Q: The target is the RRM domain of Multiple RNA-binding domain-containing protein 1 from Kluyveromyces lactis: VSIFIKNLNFSTTSQQLTEKFKPFNGFVVAQVKTKPDPKQPGKTLSMGFGFAEFKTKEQANAVISAMEGTILDGHKLQLKLSHR

The starting antibody Fv, numbered sequentially along each chain, is: VH: QVQLPESGPRLVKPSETLSLTCSVSGESISSNVPIWTWIRQHPGKGLEWIGNILANGFTDYSPSLKTRLTISIDTSKNQFYLRLNSATAADTAVYYCARADIELASIGHVHQIIDVWGQGTTVTVSS VL: DIVMTQSPLSLPVTPGEPASISCRSSQSHLYSDGKIYVDWYLQKPGQSPQLLIYLTSNRASGVPDRFSGSGSGTYFTLKISRVEAEDVGVYYCMQDGPNSATFGQGTKVEIK

This is the structural model for those sequences.
Amino acid sequence: VSIFIKNLNFSTTSQQLTEKFKPFNGFVVAQVKTKPDPKQPGKTLSMGFGFAEFKTKEQANAVISAMEGTILDGHKLQLKLSHR
Amino acid sequence: QVQLPESGPRLVKPSETLSLTCSVSGESISSNVPIWTWIRQHPGKGLEWIGNILANGFTDYSPSLKTRLTISIDTSKNQFYLRLNSATAADTAVYYCARADIELASIGHVHQIIDVWGQGTTVTVSS
Amino acid sequence: DIVMTQSPLSLPVTPGEPASISCRSSQSHLYSDGKIYVDWYLQKPGQSPQLLIYLTSNRASGVPDRFSGSGSGTYFTLKISRVEAEDVGVYYCMQDGPNSATFGQGTKVEIK
């Protein structure tokens, strides 16, 4: 079950996201979405969003309740369950 | 309360550059939630997606327009811009700027959803 | 590019009766999940387009429950269970791919 994470600072990394969500029960993986930077070969740009995957819907909802609106790298996180 | 007025010249001569400004109010474009988007509607025809830009300057362009197209952003002015070089009569359209939200459809599939549209501005390309 | 083909292109309707619009994609998948998701927009006369349905079946905020979306694979449908006079306008389906978005040609809905 995936939690969609919006409003990430462009500087926030997948490692930072993992550190924030790993302590919760049922944690599987967290990633920031990136794409190759067309202006700097070999480098990537953050898209400002990511996801965190949990084993059950109940675990994911508990995480959303705890983490919605918290600040990471100066940005107020927006969390929601994936639609499908 | 987000508003997206489009502005720029309403008449463009063939071969010149079509340039438009979208002035965003009610939301900061330095927010990393939305994707800032240009769409056009040709006379008597349907909608065509032109391209988009993120606050960090990352762009995606329609393949059919890519060679003539530049979209840029100025977060200090809360504006983003469309430049379409070498205009032809086929570029005559109503141009919309828009705000897209994003949803995670599945792992690896992020879907953009155009949830706020500007009122549109008509640009005519004619001698 | 994925081509989205709508049918019908013109749909005269009688208020109080149901209406259905279809949208077909030229490809069956865009991402590793093997799926296409479709959004529906309505452009009422003299207005900018407005979102009706996103991710195939979800109604946007404020959209009446007489509107519903469905579909999978390459075939998608917007249904209006009971057409009202305010539902006239041009309906567009749209798909969003990894590098571009494409709209169908539009379906003009008007009262008979």

A: Every structure and binding effect here is predicted by computer rather than measured.

Q: What happens with heavy-chain D101G and I102M in CDR-H3, plus light-chain S57I?

A: The mutant is predicted to bind worse. In the parent, heavy-chain Asp101 forms a salt bridge with target Lys6, while heavy-chain Ile102 lies against target Phe4, Lys6 and Phe49. Glycine cannot supply that negative charge, a plausible cost, but the mutant has no reliable pose to confirm it.

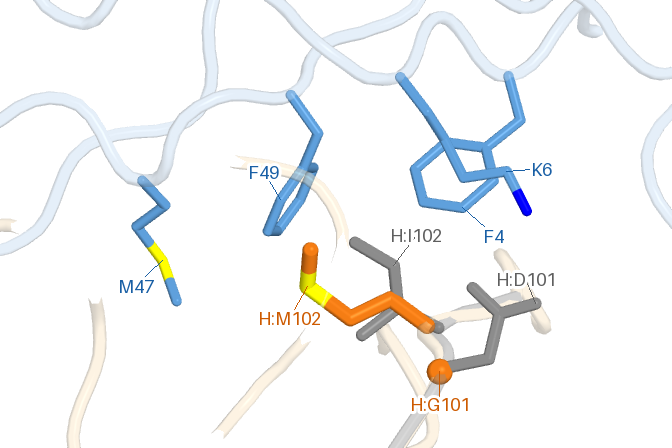
Heavy-chain I102M and D101G near target Phe4, Lys6 and Phe49, with old side chains gray, new ones orange and target residues blue. Only one of the repeated predictions is pictured each time, with dashes for its possible hydrogen bonds; the text counts only contacts that most of the models share.

Q: And heavy-chain N32S, N56G and I107V, one in each CDR?

A: This scores below the parent. Heavy-chain Asn32 and Asn56 both touch target Phe10 and hydrogen-bond to the target backbone, at Leu8 and Ser46 respectively; heavy-chain Ile107 meets target Phe51. Every replacement shrinks a contacting side chain, though with the mutant's placement uncertain, none can be singled out.

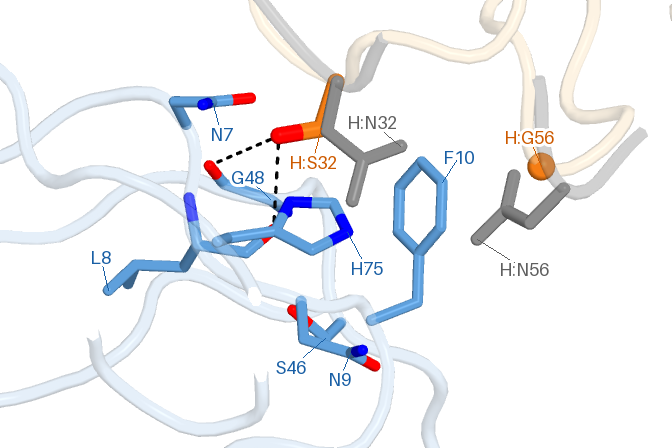
Heavy-chain N32S and N56G beside target Leu8, Phe10 and Ser46.

Q: How about heavy-chain L54S and D60T in CDR-H2, with light-chain S57G?

A: Predicted binding is weaker, with no dependable pose. The parent sets heavy-chain Leu54 against target Met47 and pairs heavy-chain Asp60 with target Lys35. Serine offers less hydrophobic surface and threonine has no charge, so both interactions may suffer. Light-chain Ser57 has no consistent contact to lose.

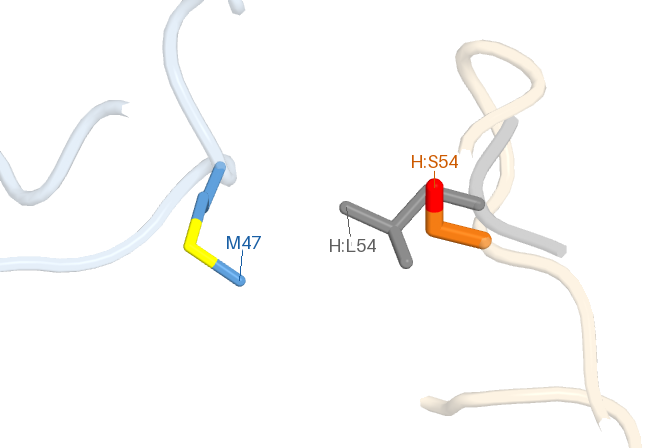
Heavy-chain L54S next to target Met47.

Q: What of heavy-chain N32F and D101W, with light-chain Y54L in the framework?

A: It underperforms in silico. Phenylalanine cannot make heavy-chain Asn32's side-chain hydrogen bond to target Leu8, and tryptophan cannot replace the salt bridge to target Lys6. Bulky rings may suit these polar sites poorly, but the complex is too uncertain to show where they go.

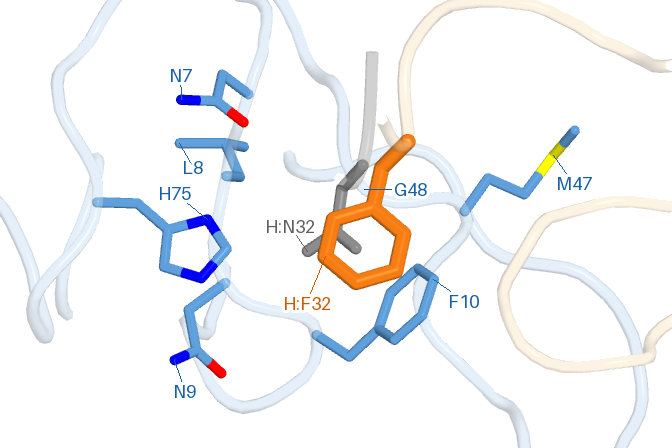
Heavy-chain N32F near target Asn7, Leu8 and Phe10.

Q: Suppose heavy-chain I102V is paired with light-chain Y54F?

A: Predicted binding is about the same, so the parent stays. Heavy-chain Val102 retains contact with target Phe4 and Phe49 and the backbone hydrogen bond to target Lys6, but no longer packs against that lysine. Light-chain Phe54 newly reaches target His83. The loss and gain may cancel, or both may matter little.

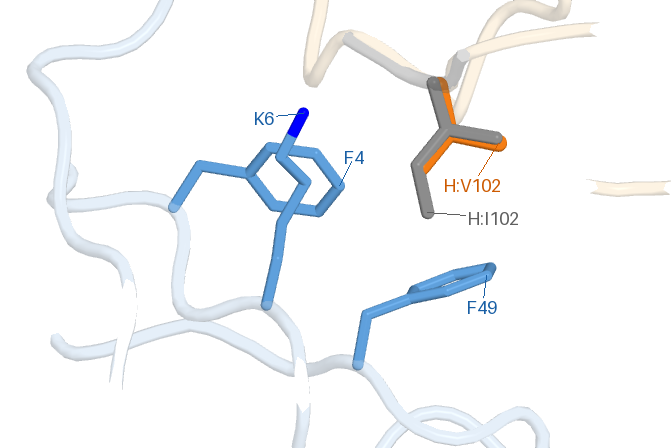
Heavy-chain I102V among target Phe4, Lys6 and Phe49.

Q: What do heavy-chain V33G, F58N and I102L do?

A: The modelled interface deteriorates, leaving no clear pose. In the parent, heavy-chain Val33 touches target Asn7, and heavy-chain Phe58 spreads across target Lys35, Leu45 and Met47. Glycine and asparagine probably cover these surfaces less well, and leucine's different branching could also contribute.

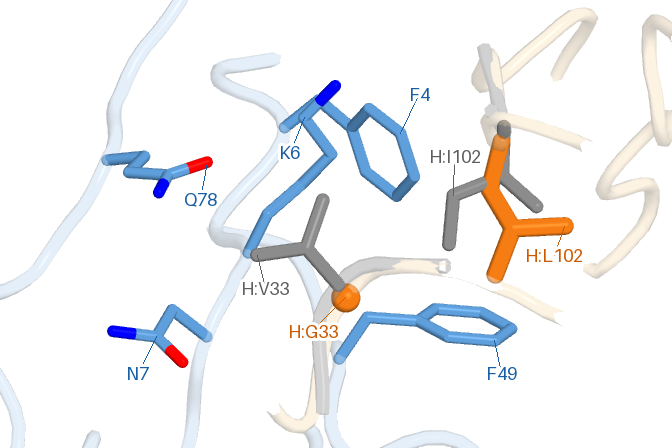
Heavy-chain I102L and V33G with target Phe4, Lys6, Asn7 and Phe49.

Q: And heavy-chain N56D alone?

A: It is predicted to bind far worse and cannot be placed reliably. Heavy-chain Asn56 rests on target Phe10 and hydrogen-bonds to the backbone of target Ser46. Aspartate has nearly the same shape, but its side chain is charged and cannot donate a hydrogen bond, suggesting that the neutral amide matters.

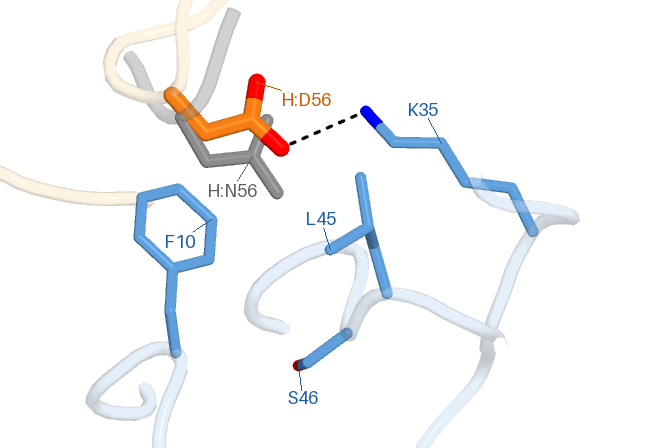
Heavy-chain N56D near target Phe10 and Ser46.

Q: How do heavy-chain L54Y and L104V fare with light-chain L55G?

A: They score about level with the parent and are not kept. Heavy-chain Tyr54 still meets target Met47, and heavy-chain Val104 still meets target Phe4, Phe51 and Ser82, so both sites appear tolerant of size. Light-chain Gly55 gives up target His83, and CDR-H3 loses some packing against target Lys6 and Lys80, without evident net cost.

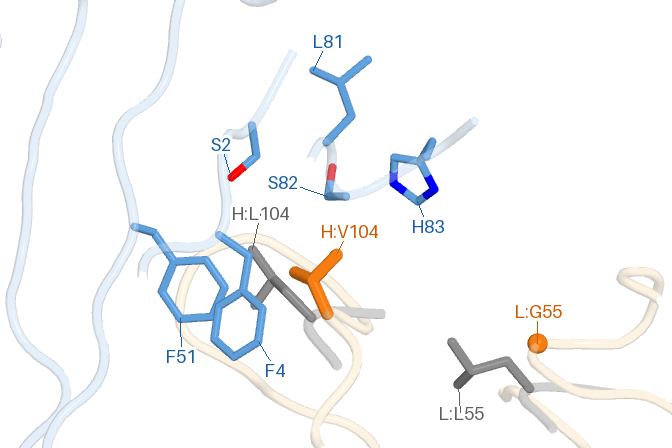
Heavy-chain L104V and light-chain L55G with target Phe4, Phe51, Ser82 and His83.

Q: What about heavy-chain N32S, I102K and L104M?

A: This mutant outperforms the parent in silico and takes its place. Heavy-chain Ser32 preserves the contacts with target Leu8 and Phe10. Heavy-chain Lys102 stops packing against target Lys6 but keeps the backbone hydrogen bond, and touches target Phe4 and Phe49, presumably through its hydrocarbon stem. Heavy-chain Met104 retains leucine's contacts and adds a backbone-to-backbone hydrogen bond with target His83.

Nearby, heavy-chain Glu103 trades packing against target Lys80 for a hydrogen bond to target His83, and heavy-chain Ile107 reaches target Glu53. CDR-H3 may be better seated, though no replacement earns the credit alone.

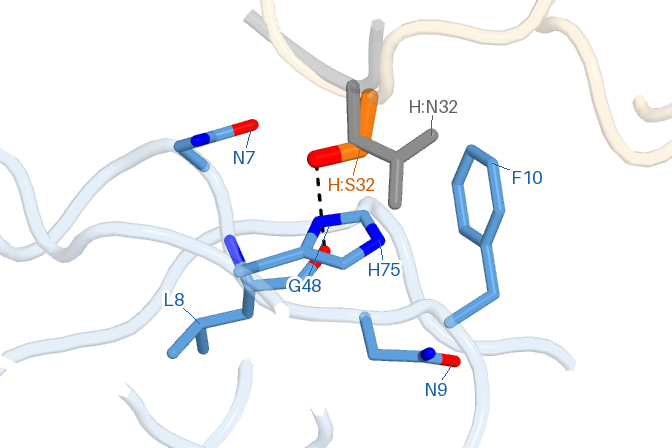
Heavy-chain N32S beside target Leu8, Phe10 and Gly48.

Q: What does heavy-chain A55W in CDR-H2 do?

A: Predicted binding is far weaker. Heavy-chain Ala55 puts just a methyl group against target Phe10. Tryptophan's double ring probably finds no room there, although the mutant gives no trustworthy pose in which to see a clash.

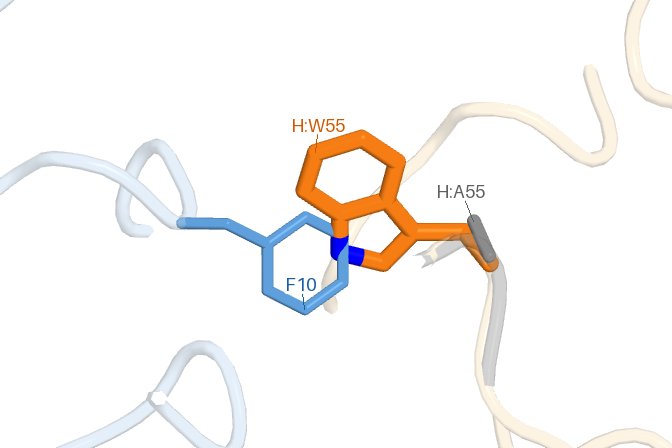
Heavy-chain A55W, laid onto the parent's pose, beside target Phe10.

Q: And heavy-chain S32N with D101Y?

A: The pair scores far below the parent, and its placement is unresolved. Heavy-chain Asn32 contacts target Leu8 and Phe10 in the starting design, as serine does now, whereas heavy-chain Tyr101 lacks the charge that pairs with target Lys6. That salt bridge is a reasonable suspect, but the reversion could also hurt.

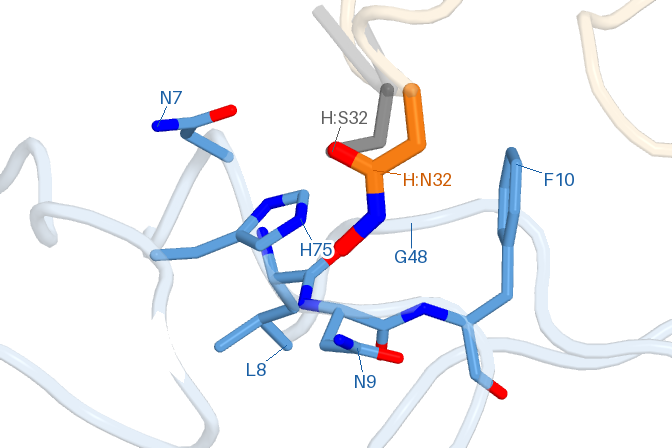
Heavy-chain S32N near target Asn7, Leu8 and Phe10.

Q: What follows from heavy-chain F58Y and M104L?

A: The modelled interface improves, and both replacements carry forward. Heavy-chain Tyr58 covers target Lys35, Pro38, Leu45 and Met47 just as phenylalanine does. Heavy-chain Leu104 keeps its packing but drops the hydrogen bond to target His83. Elsewhere, heavy-chain Leu54 gains target Phe10, while the salt bridge to target Lys35 and some packing against target Phe51 and His83 disappear. These contacts do not readily explain the gain.

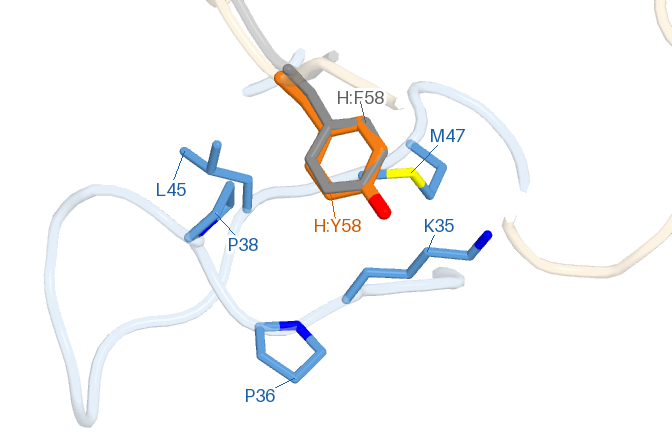
Heavy-chain F58Y with target Lys35, Pro38, Leu45 and Met47.

Q: How about heavy-chain S32A, Y58R and D60S?

A: This underperforms by a wide margin in silico, with no settled pose. Alanine lacks the hydroxyl that can bond to target Leu8, and arginine swaps an aromatic face for positive charge near target Lys35. Either could be costly. Heavy-chain Asp60 only grazes that lysine in this parent, so its loss may matter less.

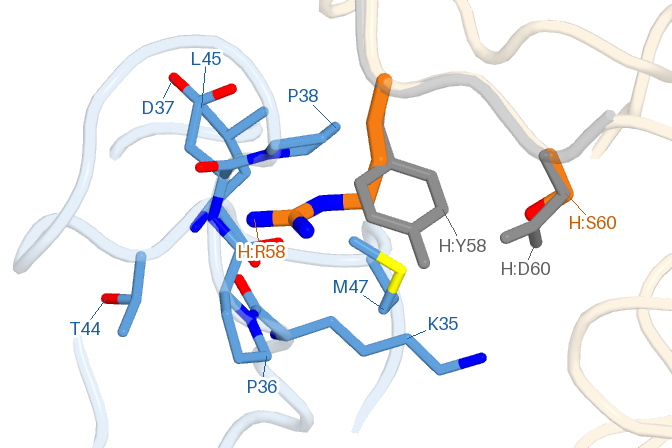
Heavy-chain Y58R and D60S, laid onto the parent's pose, near target Lys35, Leu45 and Met47.

Q: And heavy-chain A55G, with light-chain L55F and S57Q in CDR-L2?

A: Predicted binding is essentially unchanged, and the parent stands. Heavy-chain Gly55 only brushes target Phe10, which heavy-chain Leu54 also stops packing against. Light-chain Phe55 picks up target His83, perhaps compensating, while light-chain Gln57, like serine, makes no lasting contact.

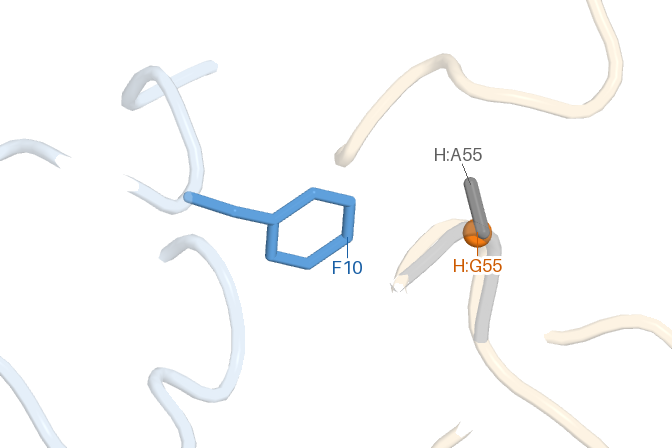
Heavy-chain A55G next to target Phe10.

Q: What happens with heavy-chain E103D, L104M and A105V, all in CDR-H3?

A: The mutant is predicted to bind better and becomes the parent. Heavy-chain Asp103 holds the salt bridge to target Lys80 with a shorter side chain. Heavy-chain Met104 stays against target Phe4 and Phe51 and gains backbone hydrogen bonds to target Ser82 and His83, which heavy-chain Val105 now lightly touches.

Light-chain Tyr37 and Leu55 also meet target His83, and heavy-chain Ile107 regains target Phe51, though heavy-chain Leu54 leaves target Phe10. A closer fit around the target's C-terminal end may explain the combined gain.

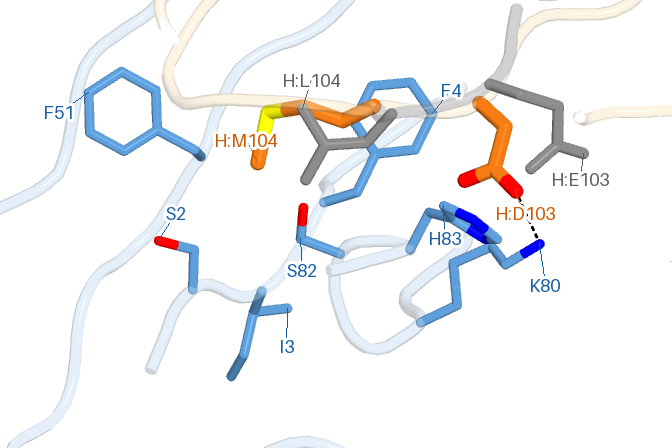
Heavy-chain L104M and E103D with target Phe4, Phe51, Lys80, Ser82 and His83.

Q: What of heavy-chain S32N with H109W?

A: The modelled interface deteriorates sharply. In this parent, heavy-chain Ser32 hydrogen-bonds to the target backbone at Leu8 and Gly48; asparagine keeps target Leu8 and Phe10 but misses Gly48. Serine may fit that niche better. Neither heavy-chain His109 nor Trp109 steadily touches the target, but the larger ring could disturb CDR-H3, so the cause remains open.

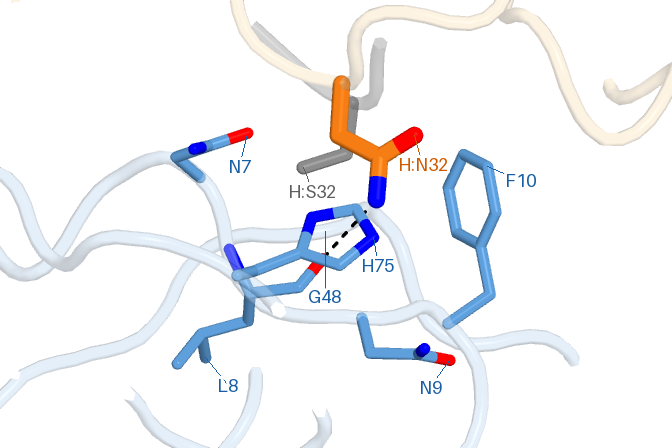
Heavy-chain S32N beside target Leu8, Phe10 and Gly48.

Q: And heavy-chain N56G, Y58G and D103Y?

A: They score far below the parent and yield no credible pose. The replacements remove the amide that bonds to target Ser46, the ring over target Lys35, Leu45 and Met47, and the charge facing target Lys80. Any of these losses could contribute.

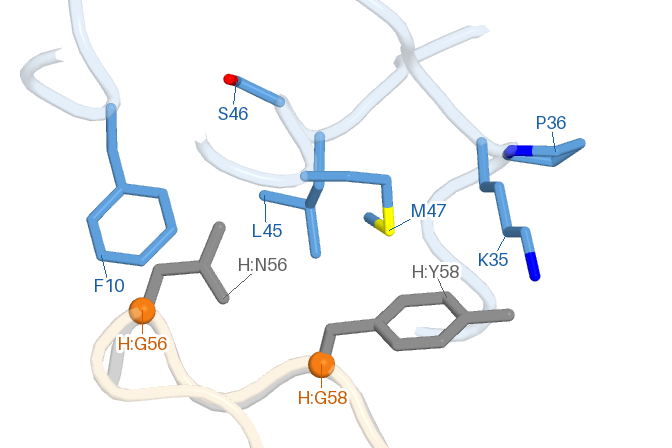
Heavy-chain Y58G and N56G, laid onto the parent's pose, near target Phe10, Lys35, Ser46 and Met47.

Q: What does heavy-chain I107P in CDR-H3 do?

A: Predicted binding is stronger, and the replacement is kept. Heavy-chain Pro107 meets target Phe51 as isoleucine does, and heavy-chain Val105 now settles against target His83. Proline restricts the backbone, so it may hold the loop in a shape that suits the target.

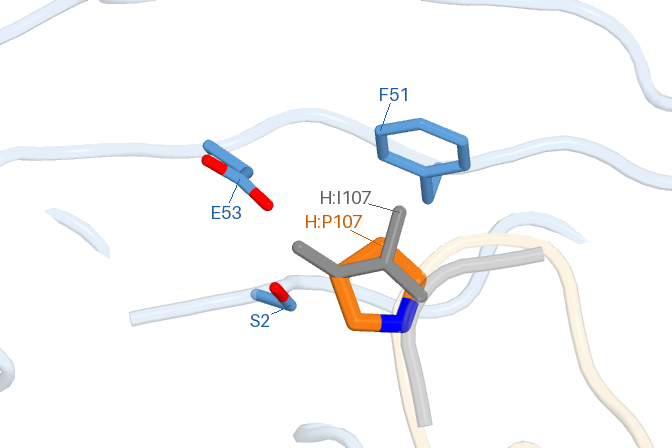
Heavy-chain I107P near target Ser2, Phe51 and Glu53.

Q: Which design comes out best overall?

A: That last mutant, which is predicted to bind far better than the start and has a confidently modelled interface. It carries heavy-chain N32S, F58Y, I102K, E103D, L104M, A105V and I107P, with the light chain unchanged: VH: QVQLPESGPRLVKPSETLSLTCSVSGESISSSVPIWTWIRQHPGKGLEWIGNILANGYTDYSPSLKTRLTISIDTSKNQFYLRLNSATAADTAVYYCARADKDMVSPGHVHQIIDVWGQGTTVTVSS VL: DIVMTQSPLSLPVTPGEPASISCRSSQSHLYSDGKIYVDWYLQKPGQSPQLLIYLTSNRASGVPDRFSGSGSGTYFTLKISRVEAEDVGVYYCMQDGPNSATFGQGTKVEIK

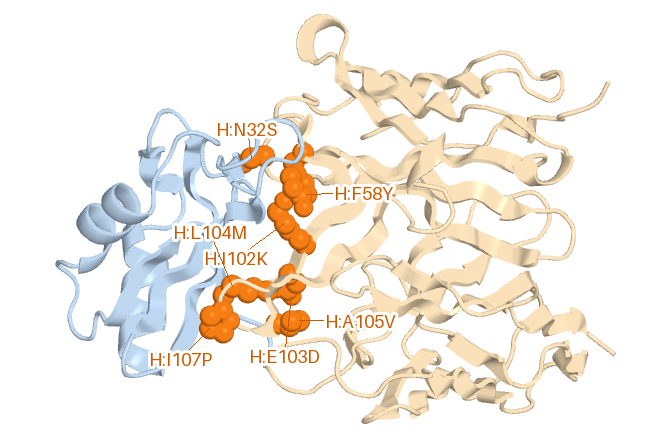
The whole final complex, with the target pale blue, the binder pale orange and side chains that differ from the start as orange spheres.

Q: So what does this target want from a binder?

A: The predictions favor a CDR-H3 that lays nonpolar surface over target Phe4, Phe49 and Phe51, using heavy-chain Met104, Pro107, Val110 and probably the stem of Lys102. They favor acids at heavy-chain 101 and 103, facing target Lys6 and Lys80. At target His83, they favor a backbone hydrogen bond plus packing from heavy-chain Val105 and light-chain Tyr37 and Leu55.

Around target Phe10, the preference is for compact residues: heavy-chain Ser32 and Asn56 to bond to the target backbone, and a small residue at heavy-chain 55. An aromatic ring at heavy-chain 58 suits target Lys35, Leu45 and Met47, with leucine or tyrosine alongside at heavy-chain 54.

The clearest things to avoid, each isolated by a single replacement, are tryptophan at heavy-chain 55 and aspartate at heavy-chain 56. Removing the CDR-H3 acids or the ring at heavy-chain 58 also accompanies weaker predicted binding, though always alongside other replacements.